Engineer: A phenylalanine closes one of the target's helices, right where the chain turns into a short loop, and a binder has to cover it. The target is a DUF2240 family protein from Methanoplanus, and the binder is a 69-residue minibinder.

Target sequence: MLKQTIASPFKSMRKDGLKKNEIIYYLTLDRRWMNKDQAEKVIKIGLEEGLLTKEKDMLSPAFDASSVEIPIGFKPGSEILKRRDPVEEILGRIAEKNKAEISKVTAEMNELIRVNFDGHLSAAAASVILARKYGVPFEEYLSELKKQAKVT
Starting binder sequence: SFKKIIKKIKRLVKRIIKSGEFKSLEDAMTLIVFEAAEENSNLSDEEDKKFEEVIAEIYKELKKIFESQ

Backbone model:
Amino acid sequence: MLKQTIASPFKSMRKDGLKKNEIIYYLTLDRRWMNKDQAEKVIKIGLEEGLLTKEKDMLSPAFDASSVEIPIGFKPGSEILKRRDPVEEILGRIAEKNKAEISKVTAEMNELIRVNFDGHLSAAAASVILARKYGVPFEEYLSELKKQAKVT
Amino acid sequence: SFKKIIKKIKRLVKRIIKSGEFKSLEDAMTLIVFEAAEENSNLSDEEDKKFEEVIAEIYKELKKIFESQ
């Protein structure tokens, strides 16, 4: 699943290299698969596992992305983010409570950050605001959320 | 209670303004939300709406302060 997730933006844009922000935009705003912090984690894991290479400000797949089959309706599963991302856990609980797709909840969070805060709010903080709005418990995640936002 | 949350937010804003402890709006707003959440109590729907509005108003005030420097 991680390999397909990484290949998707390169196949969609028909390019052999993309800037980090182009990959993030694709994963978050175009496909609405994840938030910005999750997209950055996908890139980090891809680099660490040798699925991505970096040359200056360009990222390229370390494999033939055109040979990777991406089925219609492909959506990265939570297993690619099994590193216990507290933001994803909170958004998942909101989606379950509202009987909505997690992509819709993720889009709401991204819009909150953009519209109300001009981008000056971390995803970790935004997830807490949304959890409170929808009555979803979040206190068990606060320690990990603080680490992710690098605020002590 | 909601009053405790508001008191904590006001204290944090004063600290941020006086100390220059935080160099970005994102960091300041993130701290405010987390500290307010630690005073967590089960708020009514009306109190949750007021909470969101207070956080947005604090952002507007901090934005003005950061932009004036």
């Amino acid at each position: 699943m991680l390999k397909q997730t990484i290949a998707s933006p390169f196949k969609s844009m028909r390019k052999d290299g993309l800037k980090k922000n182009e990959i993030i935009y694709y994963l978050t705003l175009d496909r609405r698969w994840m938030n910005k912090d999750q997209a950055e984690k996908v890139i980090k894991i891809g680099l660490e596992e040798g699925l991505l290479t970096k040359e200056k400000d360009m990222l390229s797949p370390a494999f033939d992305a055109s040979s990777v089959e991406i089925p219609i309706g492909f959506k990265p599963g939570s297993e690619i983010l099994k590193r216990r991302d507290p933001v994803e856990e909170i958004l998942g609980r909101i989606a379950e409570k509202n009987k909505a797709e997690i992509s819709k909840v993720t889009a709401e969070m991204n819009e909150l950050i953009r519209v109300n805060f001009d981008g000056h709010l971390s995803a970790a903080a935004a997830s807490v605001i949304l959890a409170r709005k929808y009555g979803v418990p979040f206190e068990e995640y606060l320690s990990e959320l603080k680490k992710q936002a690098k605020v002590t | 209670s909601f009053k405790k949350i508001i008191k904590k937010i006001k204290r944090l804003v004063k600290r941020i303004i006086k100390s220059g402890e935080f160099k970005s709006l994102e960091d300041a707003m993130t701290l405010i939300v987390f500290e307010a959440a630690e005073e967590n109590s089960n708020l009514s729907d009306e109190e949750d709406k007021k909470f969101e509005e207070v956080i947005a108003e604090i952002y507007k005030e901090l934005k003005k302060i950061f932009e004036s420097q």

Engineer: That phenylalanine is Phe117. What surrounds it, and how does the starting binder meet it?

Analyst: Everything here, structures and outcomes alike, is computed; no assay has tested any of it. After Phe117 comes the target loop Asp118 to Ser122, then a helix with a greasy face, Ala125, Val128 and Ile129, ending near Arg132. Lys146 lies on another helix alongside. Binder helix 2 runs along this groove, with Phe34 packed into it and Thr30 at Ser122. From binder helix 3, Ile55 and Tyr59 cover Phe117, and Phe51 packs on Arg132.

Engineer: The first design makes four swaps: Ile5 to Pro in helix 1, Leu25 to Phe and Leu31 to Ile in helix 2, and Phe51 to Val in helix 3. What happens?

Analyst: It is predicted to bind much more weakly, so the start stands. Before the swaps, Leu25 packs on target His120 and Phe51 on Arg132. Afterwards the binder has no reliable predicted placement, so there are no new contacts to interpret. Proline tends to break helices, which may contribute, but four swaps together can't be separated.

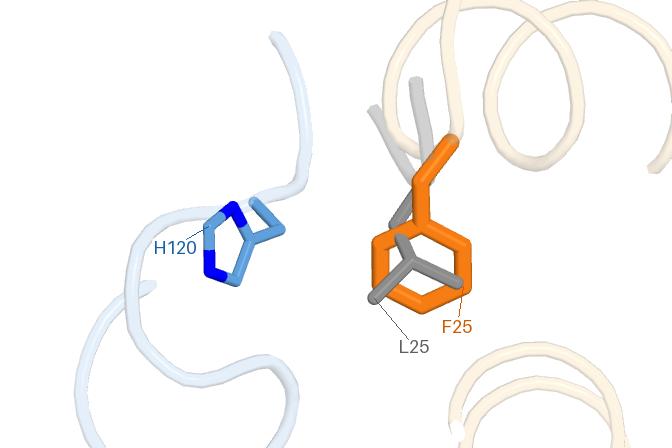
Close-up of Leu25 to Phe near target His120, with the old side chain gray, the new one orange and the target's residues blue. Throughout, dashed lines are the polar contacts of just the one model drawn; only those that persist from model to model count as bonds in the text.

Engineer: Next, from the same start, Thr30 to Asp and Phe34 to Leu, both in helix 2.

Analyst: The modelled interface improves, and both swaps are carried forward. Thr30 has one hydrogen bond to target Ser122; Asp30 bonds to Ser122 and to its backbone as well. Leu34 gives up Phe34's contacts with Ala124, Val128 and Ala149 but keeps Ala125, Leu145 and Lys146. Nearby, binder Glu35 gains a salt bridge with Lys146. The extra polar bonding probably helps, though the pair can't be split.

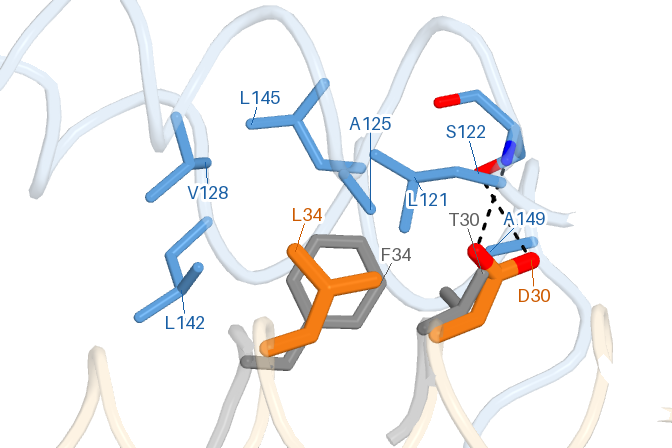
Close-up of Phe34 to Leu and Thr30 to Asp, with target residues including Ser122, Ala125 and Leu145.

Engineer: On that background, Leu34 to Thr and Ile55 to Lys. One is in helix 2, the other in helix 3.

Analyst: The calculation strongly disfavors it, and the best design so far is unchanged. Leu34 packs on target Ala125, Leu145 and Lys146, and Ile55 on Phe117. With both replaced, the model no longer places the binder with any confidence. Both swaps trade a greasy side chain for a polar or charged one beside nonpolar target residues, a likely reason for the loss.

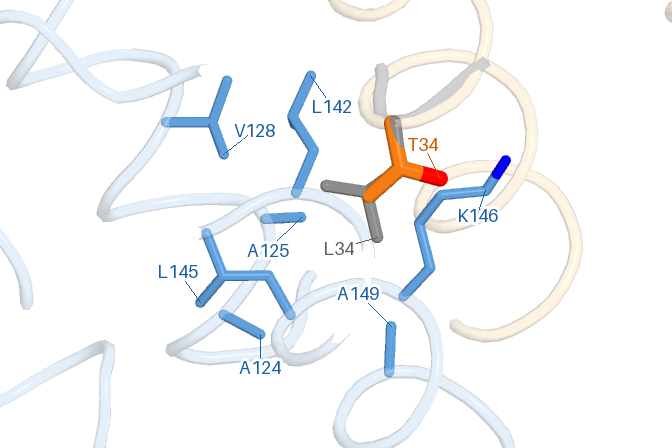
Close-up of Leu34 to Thr, with target residues including Ala125, Leu145 and Lys146.

Engineer: What about Asp30 to Glu with Glu38 to Val? The first keeps the charge; the second removes one.

Analyst: This design is predicted to bind more weakly, and neither swap is kept. Glu30 still hydrogen-bonds to target Ser122 but loses the bond to its backbone. Val38 loses Glu38's salt bridge with Lys146 and has little contact left there. Either loss could matter: Glu is longer than Asp, and Val has no charge to offer a lysine.

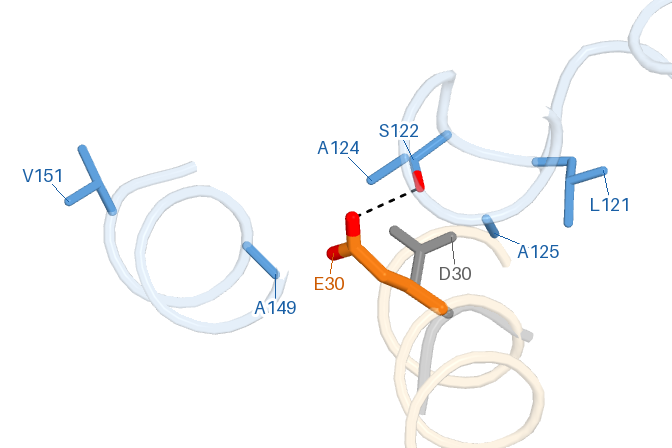
Close-up of Asp30 to Glu, with target residues including Ser122, Ala125 and Ala149.

Engineer: Then try Asp30 to Asn and Glu35 to Lys, removing one negative charge and reversing another.

Analyst: Predicted binding is about the same, so the best design so far stays in place. Asn30 keeps both hydrogen bonds, to Ser122 and to its backbone. Lys35 loses the salt bridge with target Lys146, as expected between like charges, and only grazes Thr152. Elsewhere, binder Glu52 gains a salt bridge with Lys133 and Leu34 reaches Val151, gains that may offset the loss.

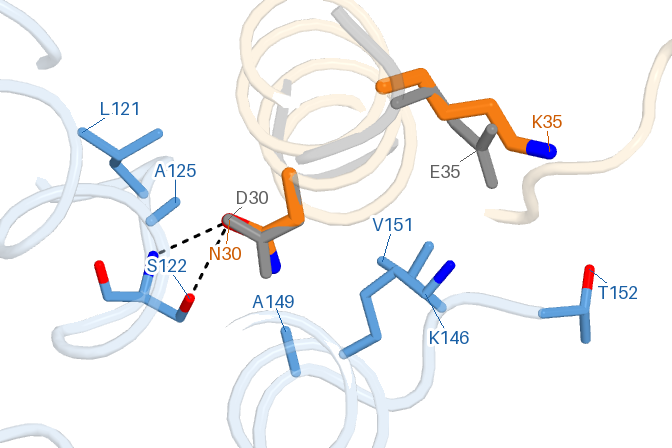
Close-up of Asp30 to Asn and Glu35 to Lys, with target residues including Ser122, Lys146 and Thr152.

Engineer: Now Asn40 to Ile in the binder's loop and Phe51 to Gln in helix 3.

Analyst: The modelled interface deteriorates badly, and both swaps are dropped. Phe51 packs on target Ile129 and Arg132. Gln51 stays on Arg132 and hydrogen-bonds to the backbone of Ile129, but loses the packing there. Position 40 makes only slight contact either way, and binder Glu38 loses its salt bridge with Lys146. Losing an aromatic, nonpolar surface may be part of it, yet the contacts don't fully explain so large a drop.

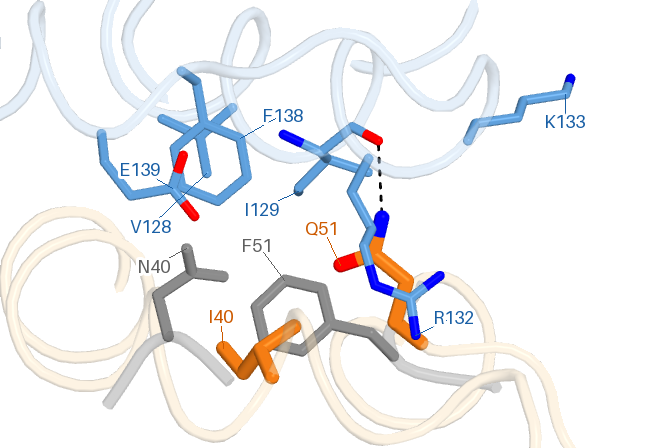
Close-up of Phe51 to Gln and Asn40 to Ile, with target residues including Ile129, Arg132 and Phe138.

Engineer: And Ile5 to Trp in helix 1 with Val33 to Glu in helix 2?

Analyst: Predicted to bind far more weakly; nothing is kept. Trp5 makes no lasting contact with the target, so Val33 is the likelier culprit. Glu33 sits against the same two residues as Val33, Ala125 and Ile129, but a charge beside nonpolar side chains is usually costly. Binder Asp48 also loses its salt bridge with Arg132.

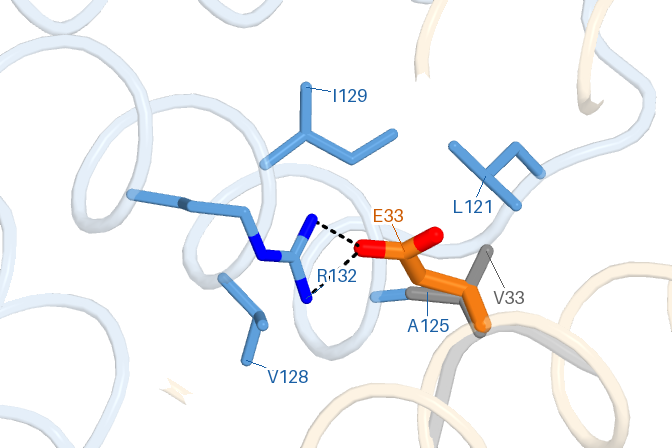
Close-up of Val33 to Glu, with target residues including Ala125, Val128 and Ile129.

Engineer: Position 34 again: Leu34 to Trp, alongside Asn40 to His.

Analyst: Binding is predicted to weaken, and Leu34 and Asn40 remain. Trp34 actually touches more of the target, adding Ala124 and Leu142, and His40 packs on Phe138 and Glu139. But binder Asp30 loses its packing on Ser122 and Ala149, and Glu35 its salt bridge with Lys146. One reading is that the bulky indole disturbs its neighbours; more contact at one position doesn't guarantee a better interface.

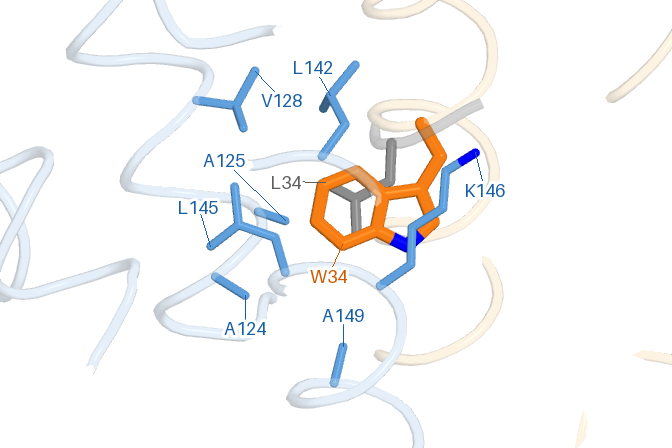
Close-up of Leu34 to Trp, with target residues including Ala124, Leu142 and Leu145.

Engineer: At the other end of helix 2, Glu26 to Asn, plus Leu43 to Asn in the loop.

Analyst: The calculation sees no real difference, so the best design so far isn't replaced. Asn26 keeps Glu26's packing on target His120 and Leu121 and adds a hydrogen bond to the backbone of Leu121. Leu43 has only a light touch on Arg132, and Asn43 loses it. Little is lost at either position, which fits the flat result.

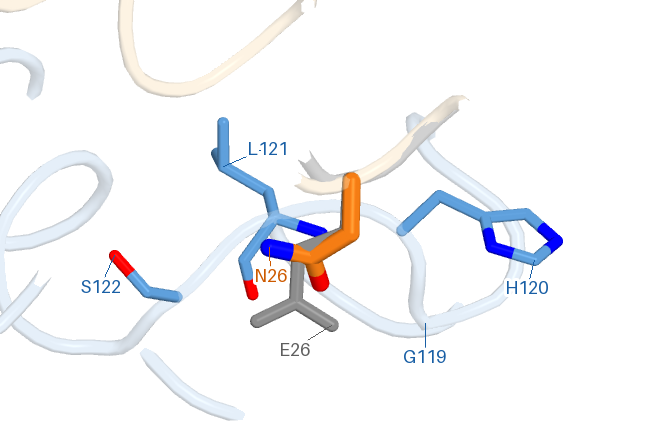
Close-up of Glu26 to Asn, with target residues including His120, Leu121 and Ser122.

Engineer: A broader design: Asp30 to Glu, Ala37 to Val, Glu52 to Lys and Tyr59 to Gln.

Analyst: It is predicted to impair binding severely, and all four swaps are discarded. Glu30 again lacks the bond to the backbone of Ser122. Gln59 loses Tyr59's hydrogen bonds to Asp118 and to the backbone of Phe117, gaining one to the backbone of His120. Val37 shifts its contacts toward Val128 and Arg132, while Lys52 packs much as Glu52 does. Binder Met29 also comes off Phe117. Losing the tyrosine's aromatic ring may hurt, but no single swap can be blamed.

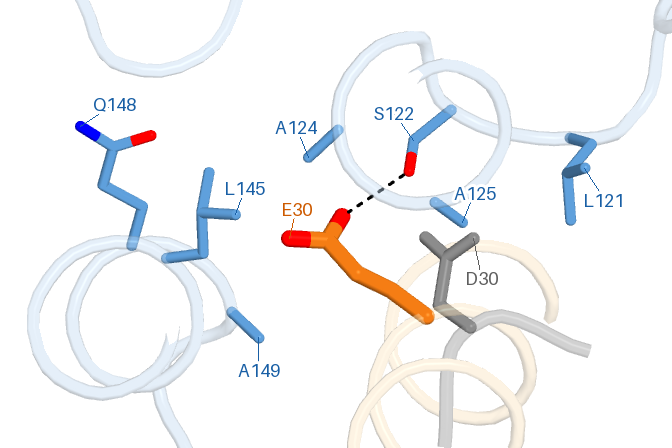
Close-up of Asp30 to Glu, with target residues including Ser122, Ala124 and Ala149.

Engineer: What if Tyr59 becomes Lys, to face Asp118 with a positive charge, and Glu26 becomes Arg?

Analyst: Predicted binding is weaker, so Tyr59 and Glu26 stay. Lys59 does form a salt bridge with target Asp118 and still packs on Phe117. It loses the hydrogen bond to the backbone of Phe117 and the packing on His120. Arg26 adds contact with Ser122, while binder Asp48 loses its salt bridge with Arg132. One new charge pair seems a poor exchange for tyrosine's mix of ring and polar group.

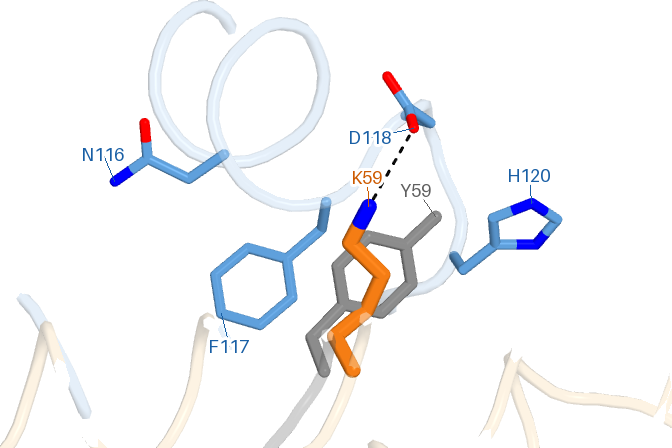
Close-up of Tyr59 to Lys, with target residues Asn116, Phe117, Asp118 and His120.

Engineer: Next, Glu26 to Met and Asp48 to Tyr, both removing a negative charge.

Analyst: The calculation disfavors this design, and both residues revert. Met26 keeps target His120 and Leu121 and adds Ser122, so contact there is not the problem. Tyr48 still packs on Arg132 but loses Asp48's salt bridge with it. That lost charge pairing is a plausible reason for the decline.

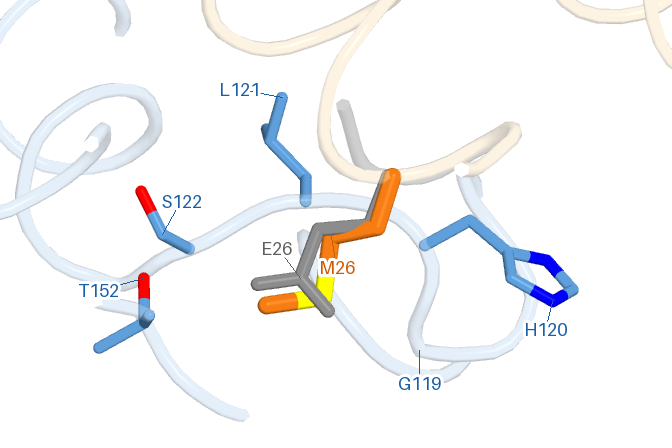
Close-up of Glu26 to Met, with target residues including His120, Leu121 and Ser122.

Engineer: In helix 3, then, Asp48 to Asn and Ala56 to Ile.

Analyst: Binding is predicted to be tighter, and both swaps join the best design so far. Asn48 gives up the salt bridge but hydrogen-bonds to the backbone of target Arg132 and still packs on it. Ala56 hardly reaches Phe117, whereas Ile56 packs on both Phe117 and Asn116. The larger greasy side chain probably contributes, though the two swaps aren't tested apart.

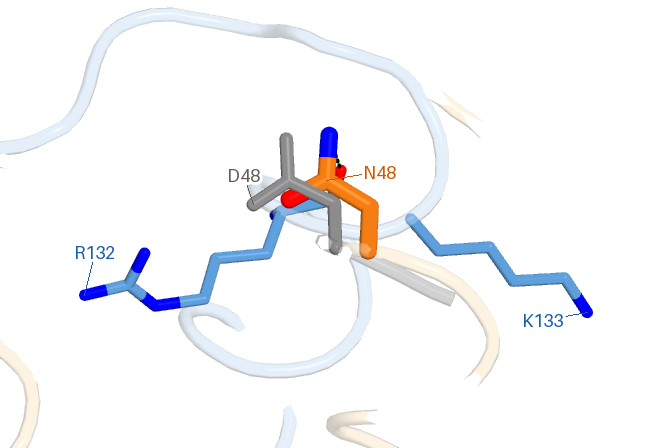
Close-up of Asp48 to Asn, with target residues Arg132 and Lys133.

Engineer: Four more on top: Ile6 to Tyr in helix 1, Glu26 to Lys in helix 2, and Asn40 to Phe and Ser41 to Pro in the loop.

Analyst: The modelled interface improves again, and all four swaps are carried forward. Lys26 adds Ser122 to the target contacts of Glu26. Around Arg132, the backbones of binder Phe40 and Ala36 now hydrogen-bond to it, Leu43 packs on it, and Asn48 bonds to Arg132 itself rather than its backbone. Tyr6 doesn't touch the target, and Pro41 hardly does. The fuller set of contacts at Arg132 may explain the gain, but which swap brings it about is unclear.

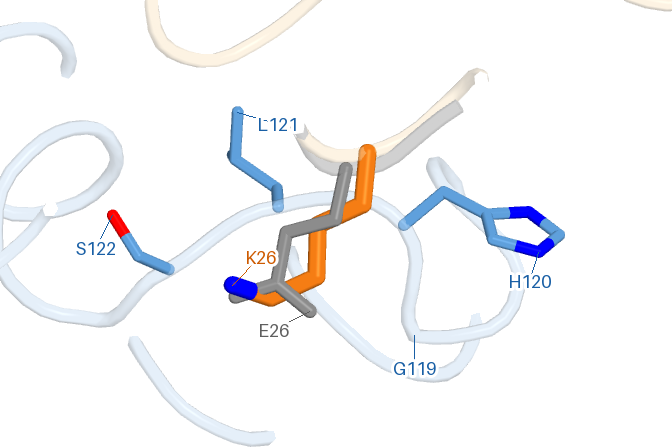
Close-up of Glu26 to Lys, with target residues including His120, Leu121 and Ser122.

Engineer: Leu31 to Asn and Val54 to Ile come next, one in helix 2 and one in helix 3.

Analyst: No meaningful change is predicted, and the best design so far stands. Neither position has a lasting target contact before or after, which fits the result.

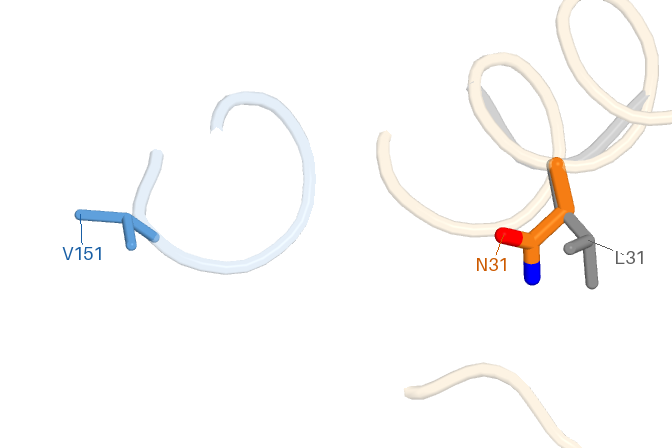
Close-up of Leu31 to Asn near target Val151.

Engineer: How about trimming several side chains: Leu25 to Thr, Lys26 to Ser and Leu43 to Thr, with Asn48 to Ile?

Analyst: This one is predicted to bind more weakly, and none of it is kept. Thr25 still packs on target His120, but Ser26 loses Leu121 and Ser122. Thr43 comes away from Arg132, and Ile48 packs there without Asn48's hydrogen bond. Binder Ala36 also loses its backbone bond to Arg132. The thinner contact around Arg132 is a reasonable suspect, though four swaps share the result.

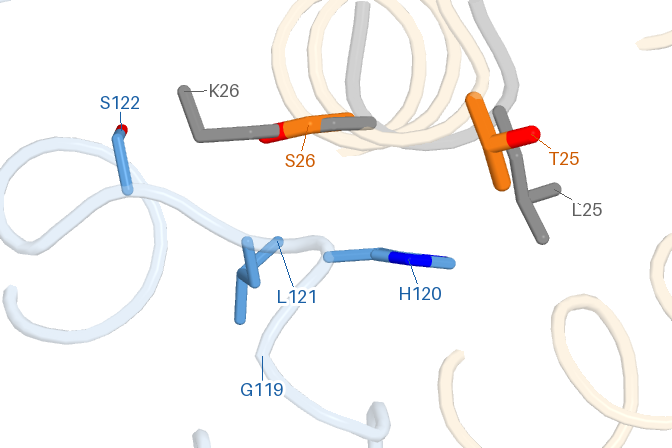
Close-up of Lys26 to Ser and Leu25 to Thr, with target residues including His120, Leu121 and Ser122.

Engineer: Leu31 to Asn again, now with Glu35 to Leu.

Analyst: Predicted binding holds level, so the best design so far isn't updated. Leu35 drops the salt bridge with target Lys146 and packs on Val151 instead, where Asn31 also makes contact. Binder Leu34 gains Ala125 and Val128, while Ala36 loses its backbone bond to Arg132. Greasy contacts may be making up for the lost polar ones.

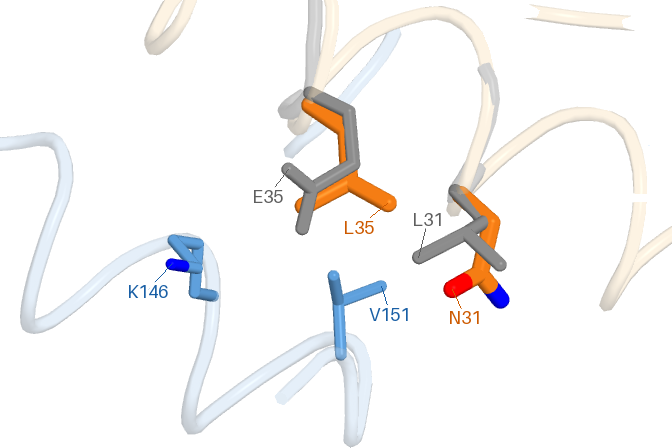
Close-up of Glu35 to Leu and Leu31 to Asn, with target residues Lys146 and Val151.

Engineer: Two larger aromatics in helix 3: Asn48 to Tyr and Tyr59 to Trp.

Analyst: The calculation disfavors them, and Asn48 and Tyr59 stay. Trp59 keeps its packing on target Phe117, Asp118 and His120 and its bond to Asp118, but loses the hydrogen bonds to His120 and to the backbone of Phe117. Tyr48 packs on Arg132 without Asn48's hydrogen bond. Lost polar contacts at both positions could account for the decline.

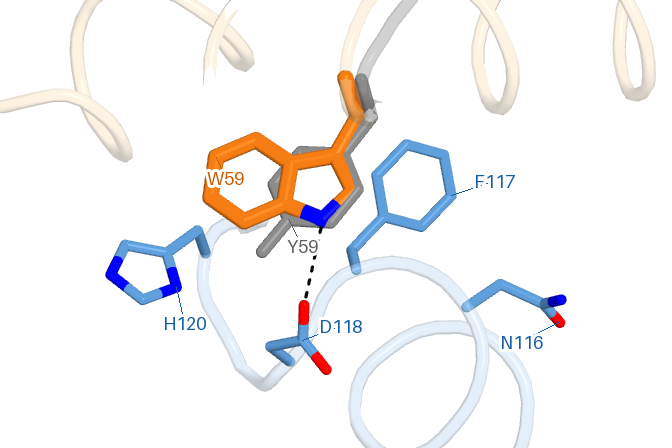
Close-up of Tyr59 to Trp, with target residues Asn116, Phe117, Asp118 and His120.

Engineer: And Leu31 to Asn with Asp45 to Glu?

Analyst: Essentially unchanged in the prediction, so neither swap is adopted. Neither residue holds a lasting contact with the target in either form, and Asp45 to Glu preserves the charge.

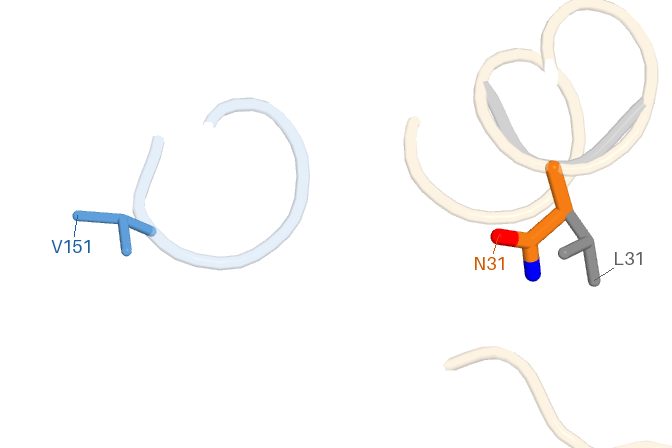
Close-up of Leu31 to Asn near target Val151.

Engineer: Which design comes out on top overall, and how does it compare with the start?

Analyst: The one carrying Tyr6, Lys26, Asp30, Leu34, Phe40, Pro41, Asn48 and Ile56. It is predicted to bind far more tightly than the start, with a confidently modelled interface.

Best binder sequence: SFKKIYKKIKRLVKRIIKSGEFKSLKDAMDLIVLEAAEEFPNLSDEENKKFEEVIIEIYKELKKIFESQ

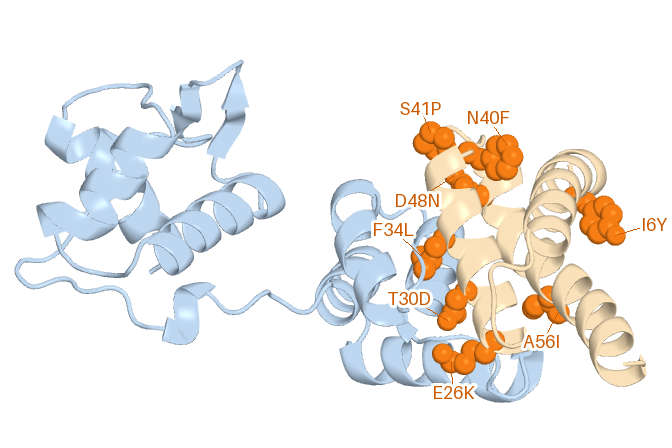
The whole complex, target pale blue and binder pale orange, with the side chains that differ from the start as orange spheres.

Engineer: So what does this target want from a binder?

Analyst: At Ser122, the predictions favor a short side chain that can hydrogen-bond to the residue and its backbone. Asp30 does this and Asn30 matches it; Glu30 appears only in weaker designs, always with other swaps.

In the groove, they favor medium-sized greasy side chains: Val33 on Ala125, Val128 and Ile129, and Leu34 on Leu145 and Lys146. Avoid a charge at 33, and be wary of Thr or Trp at 34.

Over Phe117, keep Ile55 and Ile56 greasy and keep Tyr59, which combines packing with hydrogen bonds. Gln, Lys and Trp at 59 all come in weaker designs, though never alone.

Around Arg132, Phe51 and a hydrogen-bonding Asn48 look best; Tyr or Ile at 48 coincides with weaker predicted binding.

Some positions are forgiving. Position 26 accepts Glu, Asn or Lys, position 35 tolerates losing its salt bridge with Lys146, and position 31 hardly matters as Leu or Asn. Because most swaps are tested in company, these are leanings of the calculation, not settled rules.